A binder to this site on Rpo11, a subunit of archaeal DNA-directed RNA polymerase, faces mixed chemistry. A strand and a neighbouring helix present hydrophobic side chains among charged ones, and any polar group that is covered gives up its contact with water.

Target sequence: MQPYIVEKTDDSVTIAFKDANLTLITPLMDALYKDDNVELVRYIDKHPELEDRRLYVKVKSGSPIEAIEKASDAVSEYYSVKE

Starting nanobody (VHH): QVQLVESGGGSVQAGGSLRLSCAASGNASSIAMLGWFRQAPGKEREGVAALNRGDGTTYYADSVKGRFTVSLDNAKNTVYLQMNSLKPEDTALYYCAAVPLPIDENPLSPIYYDYWGQGTQVTVSA

Predicted complex (target, then binder):
């Protein structure tokens, strides 16, 4: 699963996943939902045959990328998975 | 947290060359995209060159293609900008920038980059 940035503002980011893996994305979303700095998380799977699946993250402060990185580290620690 | 420190700026006559360096420290292994940006007085910050660390793909503004080369030394966590055939319009404060994810389109847009250096001045005399 290879994440990449599609769109970004000062407080939000949309990332897409090449070869999306829901086994990895679901815990990532759970970690983001638990983060008090994360205002909104949306998973976008509207046209999976035409477009990579996307995750939208909006934060209350600081960088949305840092919020995703924090969540990814938390998932990696629990499952001992390196991406 | 990633820290970026630029060096190698200075004054040079038109037609000359300079090599800028940007040393990354802290969580530098997380960096996926590195970019060079510049800002001249009275102008907006603009992208000059970028490099995808994962696959080595490089990107250049049209105004610098063929004259500037971006490269990376992974062992030193240092990105370089070789600037040849310098022109007075290249005069600017040059910034190094980084972000821990690849960028799909327009990696020369500063909005995508979270980590920024303090900048190094490049001055090109006619």
């Amino acid at each position: 699963m290879q994440p990449y940035i599609v769109e970004k503002t000062d407080d939000s980011v949309t990332i897409a996943f090449k070869d999306a893996n829901l086994t990895l994305i679901t815990p990532l979303m759970d970690a983001l939902y638990k983060d008090d700095n994360v205002e909104l998380v949306r998973y976008i799977d509207k046209h999976p045959e035409l477009e990579d699946r996307r995750l939208y993250v909006k934060v209350k402060s600081g960088s949305p990328i840092e919020a995703i990185e924090k969540a990814s580290d938390a998932v990696s620690e629990y499952y001992s998975v390196k991406e | 947290q990633v820290q970026l420190v630029e060096s190698g700026g200075g004054s040079v006559q038109a037609g000359g060359s300079l090599r800028l360096s940007c040393a990354a420290s802290g969580n530098a292994s997380s960096i996926a995209m590195l970019g060079w940006f510049r800002q001249a007085p009275g102008k907006e910050r603009e992208g000059v060159a970028a490099l995808n660390r994962g696959d080595g793909t490089t990107y250049y503004a049209d105004s610098v293609k063929g004259r500037f080369t971006v490269s990376l030394d992974n062992a030193k966590n240092t990105v370089y900008l070789q600037m040849n055939s310098l022109k007075p319009e290249d005069t600017a404060l040059y910034y190094c920038a980084a972000v821990p994810l690849p960028i799909d389109e327009n990696p020369l847009s500063p909005i995508y980059y979270d980590y920024w250096g303090q900048g190094t001045q490049v001055t090109v005399s006619a």

All structures and effects on binding reported here come from computation, not from experiment. Residues are numbered sequentially along each chain, not by an antibody scheme. The starting nanobody meets the target through CDR3 and is the first template, meaning the best design so far, from which each variant is made.

V99A shortens a binder CDR3 side chain that rests on I65 of the target helix. Relative to the template, it makes the predicted interaction far weaker. No reliable pose emerges, so the new contacts are unknown, but alanine plausibly lacks the reach to cover I65.

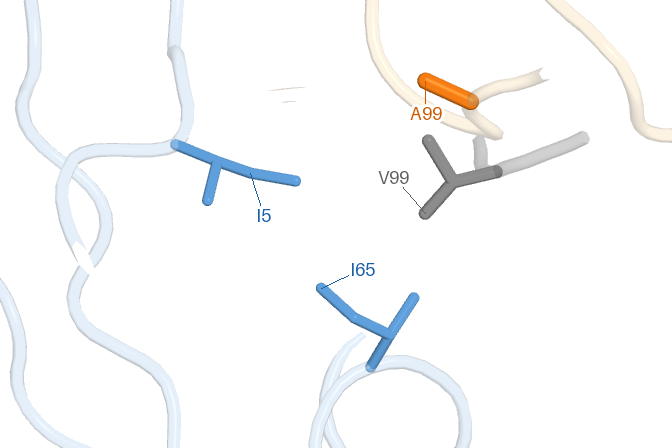
V99A beside target I5 and I65, with the old side chain gray, the new one orange and target residues blue. Throughout, dashed lines are the polar contacts of just the one model drawn; the text goes by what most predictions agree on, which may be fewer bonds.

L101R puts a long, charged side chain where the binder's leucine lies against target P3 and I5. The modelled interaction loses much of its strength against the template. The variant cannot be placed with confidence; a likely cause is the cost of burying a charge among nonpolar residues.

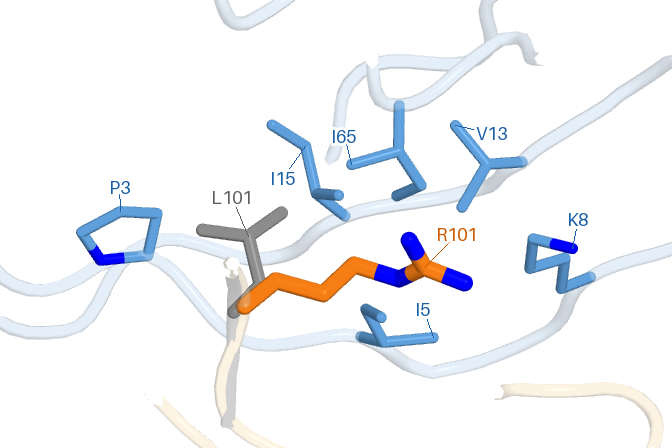
L101R laid onto the template's pose, with target P3, I5, K8, V13, I15 and I65.

P102Y replaces a CDR3 proline that contacts target Y4 and shares a backbone hydrogen bond with I5. Predicted affinity is essentially unchanged, and proline is retained. The tyrosine keeps the backbone bond and leans on target Q2 instead, while binder L101 gains I65 and binder Y112 loses E7. These shifts may offset one another.

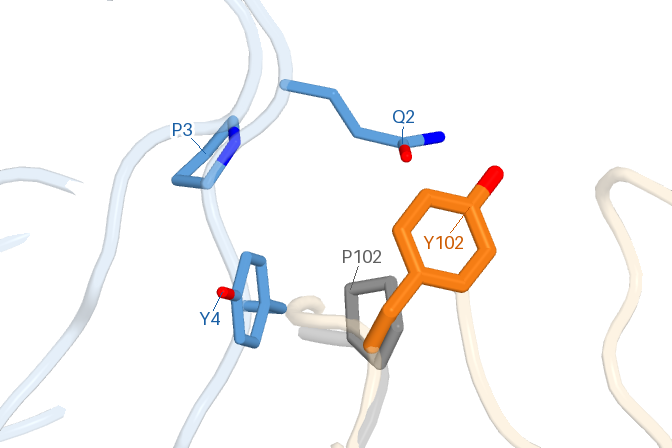
P102Y with target Q2, P3 and Y4.

Y112L removes a CDR3 aromatic ring that spans I5, E7 and K8 of the target strand. Computed binding stays about level, and the template stands. Leucine reaches only K8, but binder V99 now meets I5, which may compensate.

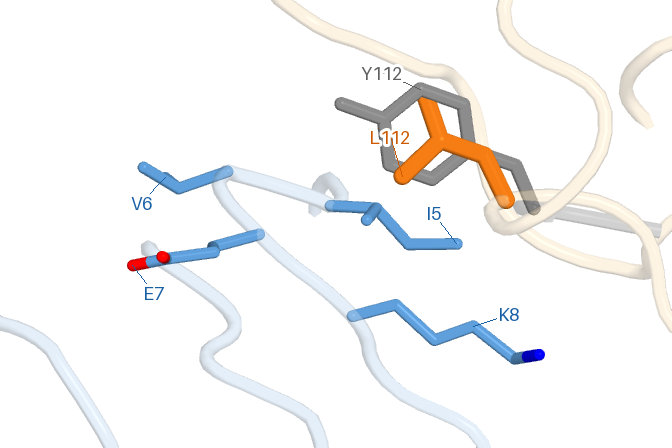
Y112L with target I5, V6, E7 and K8.

S30T adds a methyl group to a CDR1 serine that only grazes target E69. The variant is predicted to bind about as well as the template and is not adopted. Threonine makes the same marginal contact, suggesting that a small side chain here contributes little.

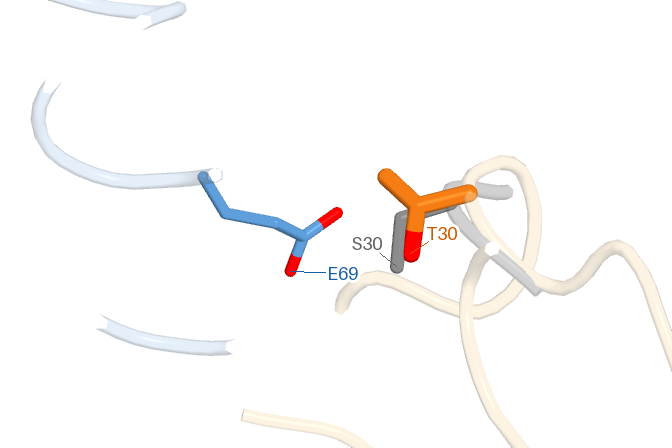
S30T with target E69.

I103L moves the branch point of a CDR3 side chain in faint contact with target I5. According to the model, it likely diminishes binding greatly. No dependable pose results, and the original contact does not explain so large a loss. The β-branched isoleucine may help to set the shape of the loop.

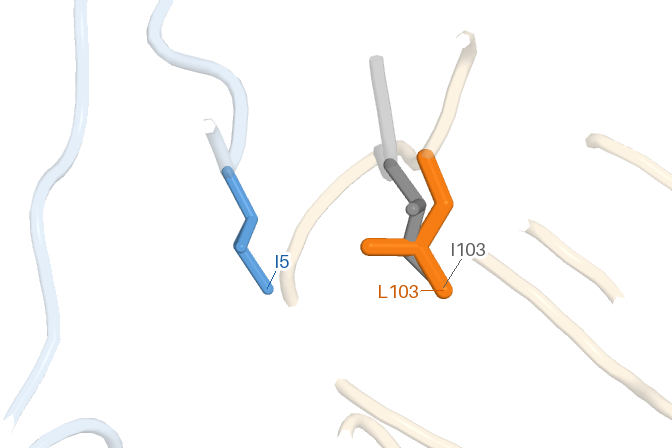
I103L laid onto the template's pose, with target I5.

D104I places an aliphatic side chain at a CDR3 position where aspartate touches target Y4 and forms a main-chain hydrogen bond with I5. Relative to the template, it makes the computed interaction weaker. Isoleucine still touches Y4, but the hydrogen bond is gone, and the nonpolar contact apparently fails to make up for it.

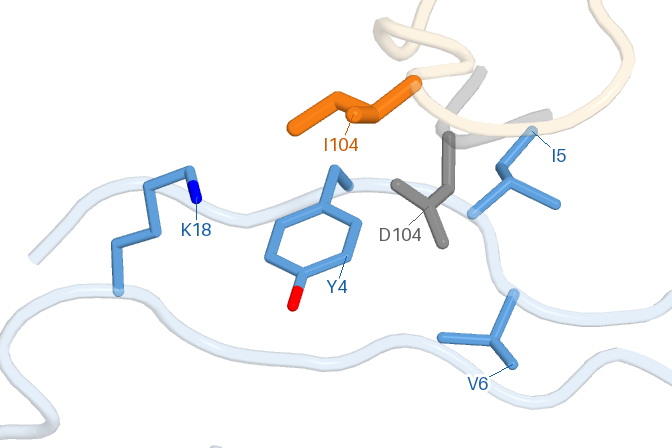
D104I with target Y4, I5, V6 and K18.

D104Y exchanges the same aspartate, with its contacts to Y4 and I5, for an aromatic residue. The predicted interaction gains strength, and this variant becomes the template. Like isoleucine, tyrosine contacts target Y4 without the backbone bond. The difference therefore probably lies in the side chain, whose broad ring may suit an aromatic partner better.

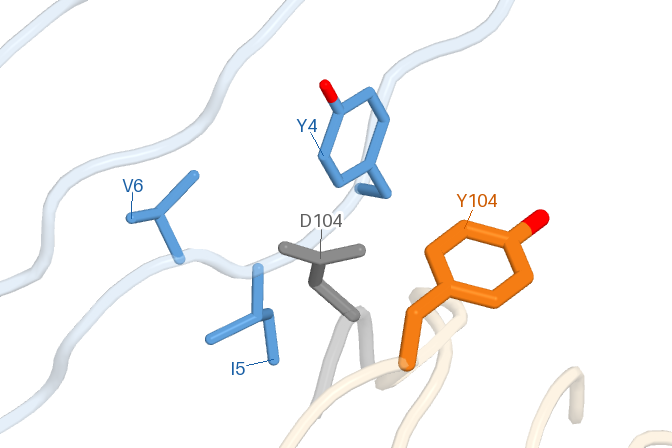
D104Y with target Y4, I5 and V6.

Y112R introduces a positive charge where the binder's tyrosine covers target I5, E7 and K8. Predicted affinity is sharply reduced. Arginine forms a salt bridge with E7 and a hydrogen bond to the V6 backbone, but the ring's packing disappears and binder V99 leaves I65. Polar bonds that compete with water seem a poor exchange for this nonpolar contact.

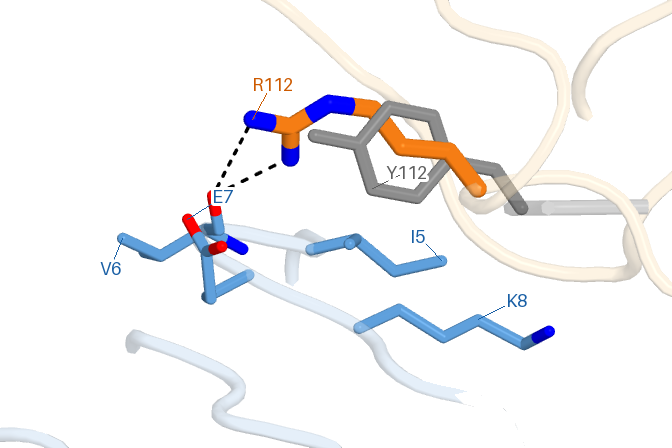
Y112R with target I5, V6, E7 and K8.

Y112W enlarges the ring that lies across those same strand residues. Modelled binding drops. Tryptophan keeps the tyrosine's partners and adds target V6, yet binder I111 loses its contact with T9. The extra bulk may displace the adjoining part of the loop.

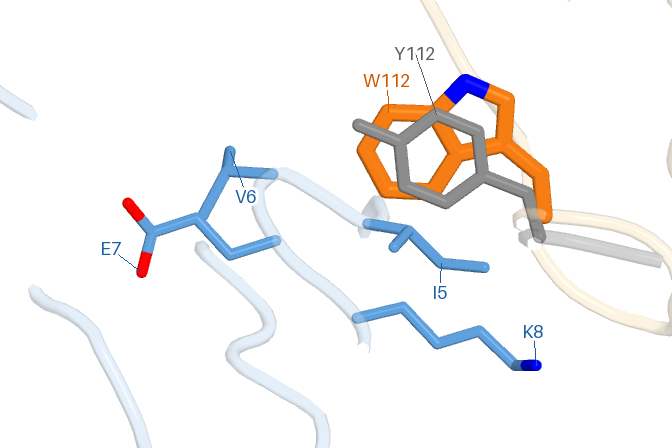
Y112W with target I5, V6, E7 and K8.

P102N substitutes a polar amide for the proline that sits on target Y4 and pairs with the I5 backbone. The variant is expected to bind worse than the template. Both contacts persist and binder L101 gains I65, so the contacts do not account for the decline. Asparagine may cost more to desolvate, or may pack less well than a ring.

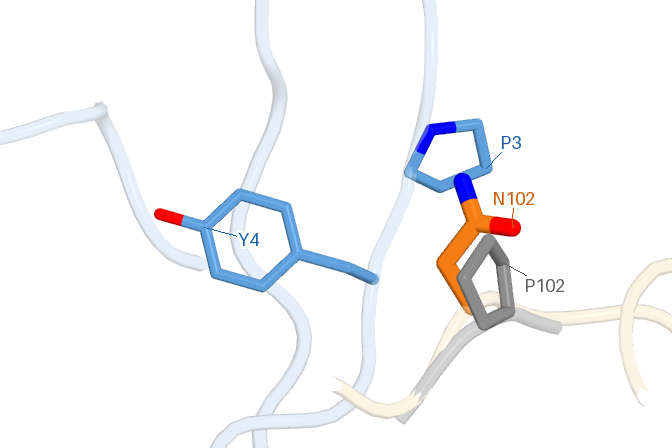
P102N with target P3 and Y4.

I111Y alters a CDR3 residue that, in the current template, lies against target T9 and D10 and bonds to K8 through its backbone. The model indicates that this likely diminishes binding. Tyrosine merely brushes K8, and both the hydrogen bond and the packing are lost, perhaps because the longer side chain does not fit at the end of the strand.

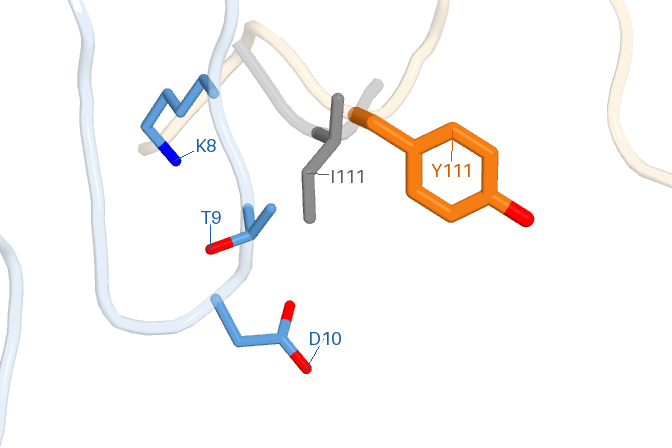
I111Y with target K8, T9 and D10.

L101F offers a larger hydrophobic group in place of the leucine on target P3 and I5. Relative to the template, it makes the predicted interaction weaker. Phenylalanine keeps those partners and also reaches target I15 and I65, so lost contact is not the explanation. A rigid ring may crowd the space between strand and helix.

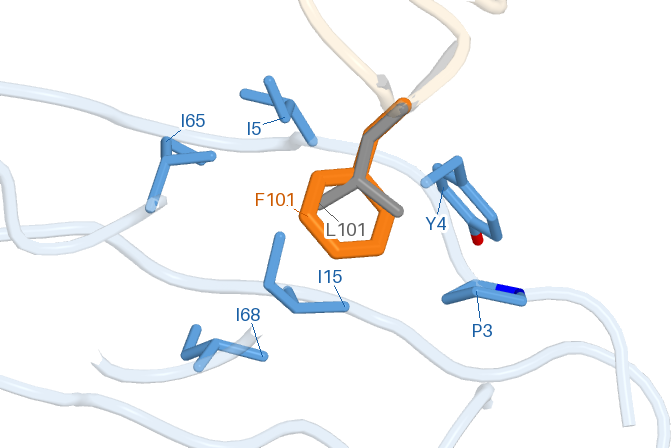
L101F with target P3, Y4, I5, I15, I65 and I68.

D114N neutralizes a CDR3 aspartate that forms a salt bridge with target K8, hydrogen-bonds to S63 and touches I65. The computed interaction gains strength over the template, and the substitution is carried forward with D104Y. Asparagine gives up the salt bridge, retains S63 and I65, and adds a hydrogen bond to target E66. An amide can donate to a carboxylate that aspartate would repel, which probably outweighs the lost ion pair.

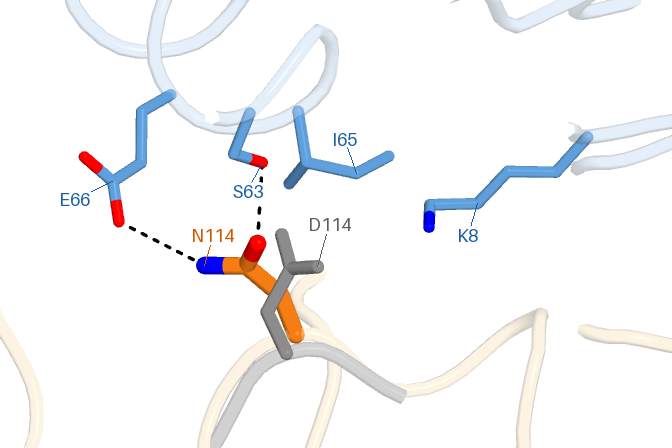
D114N with target K8, S63, I65 and E66.

P102G removes the proline ring that contacts target Y4 beside the backbone bond to I5. Modelled affinity is reduced. Glycine bonds to the backbones of both P3 and I5 but no longer covers Y4, and binder Y104 gains target K18. Elsewhere, binder I103, Y112 and N114 lose their contacts with I5, E7 and E66, respectively. Added flexibility may let the whole loop shift.

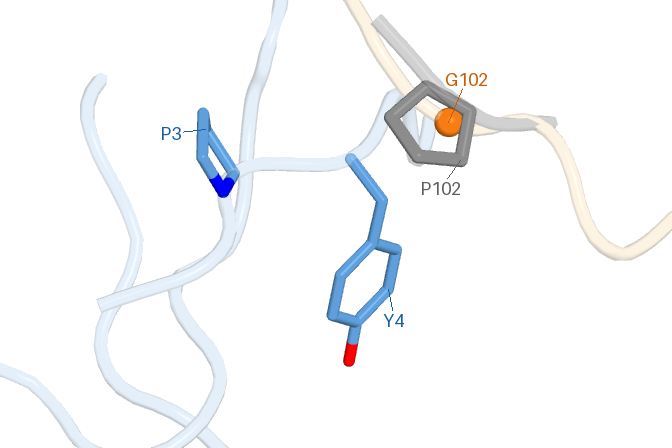
P102G with target P3 and Y4.

S30R puts a long, cationic side chain in place of the CDR1 serine at the fringe of target E69. Predicted binding stays about level, and the template is kept. Arginine forms a salt bridge with target D73, but such a peripheral pair probably repays little more than its desolvation.

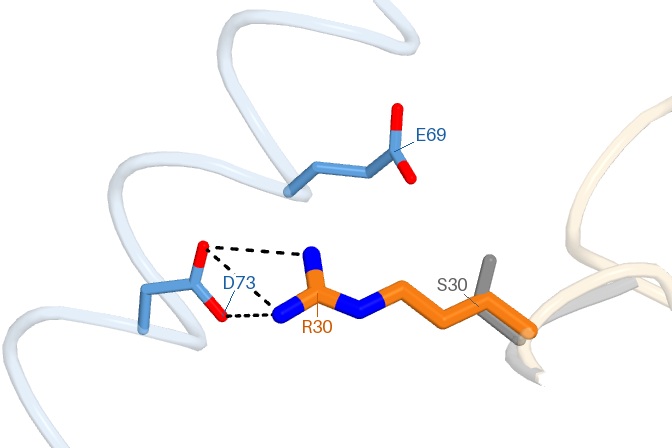
S30R with target E69 and D73.

The best design overall carries D104Y and D114N. It is predicted to bind far better than the starting nanobody, with moderate confidence in the modelled interface.

Final sequence: QVQLVESGGGSVQAGGSLRLSCAASGNASSIAMLGWFRQAPGKEREGVAALNRGDGTTYYADSVKGRFTVSLDNAKNTVYLQMNSLKPEDTALYYCAAVPLPIYENPLSPIYYNYWGQGTQVTVSA

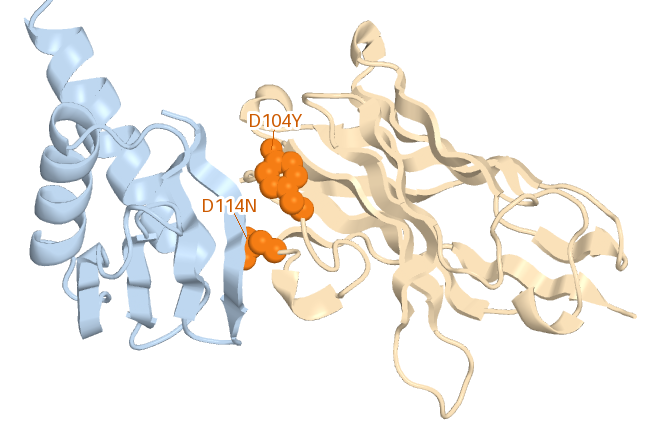
The final complex, with the target pale blue, the binder pale orange and the substituted side chains Y104 and N114 as orange spheres.

The predictions favor a binder whose CDR3 lays closely fitting hydrophobic side chains over the site: V99 and P100 on target I65, and L101 and I103 on I5. Along the strand, they favor a ring at binder position 102, proline or tyrosine, with a backbone bond to I5, and a tyrosine at 104 against target Y4. Isoleucine suits position 111, beside K8 and T9, and tyrosine suits 112, where leucine is tolerated in the starting design. At the acidic helix, a neutral hydrogen-bond donor is preferred at 114, facing S63 and E66, and binder Y115 also bonds to E69 in the final model.

The predictions disfavor shrinking V99, changing the branching of I103, placing asparagine or glycine at 102 or isoleucine at 104, and introducing larger aromatics at 101, 111 or 112. Arginine is especially costly at 101 and 112, and a peripheral salt bridge from position 30 brings no computed benefit.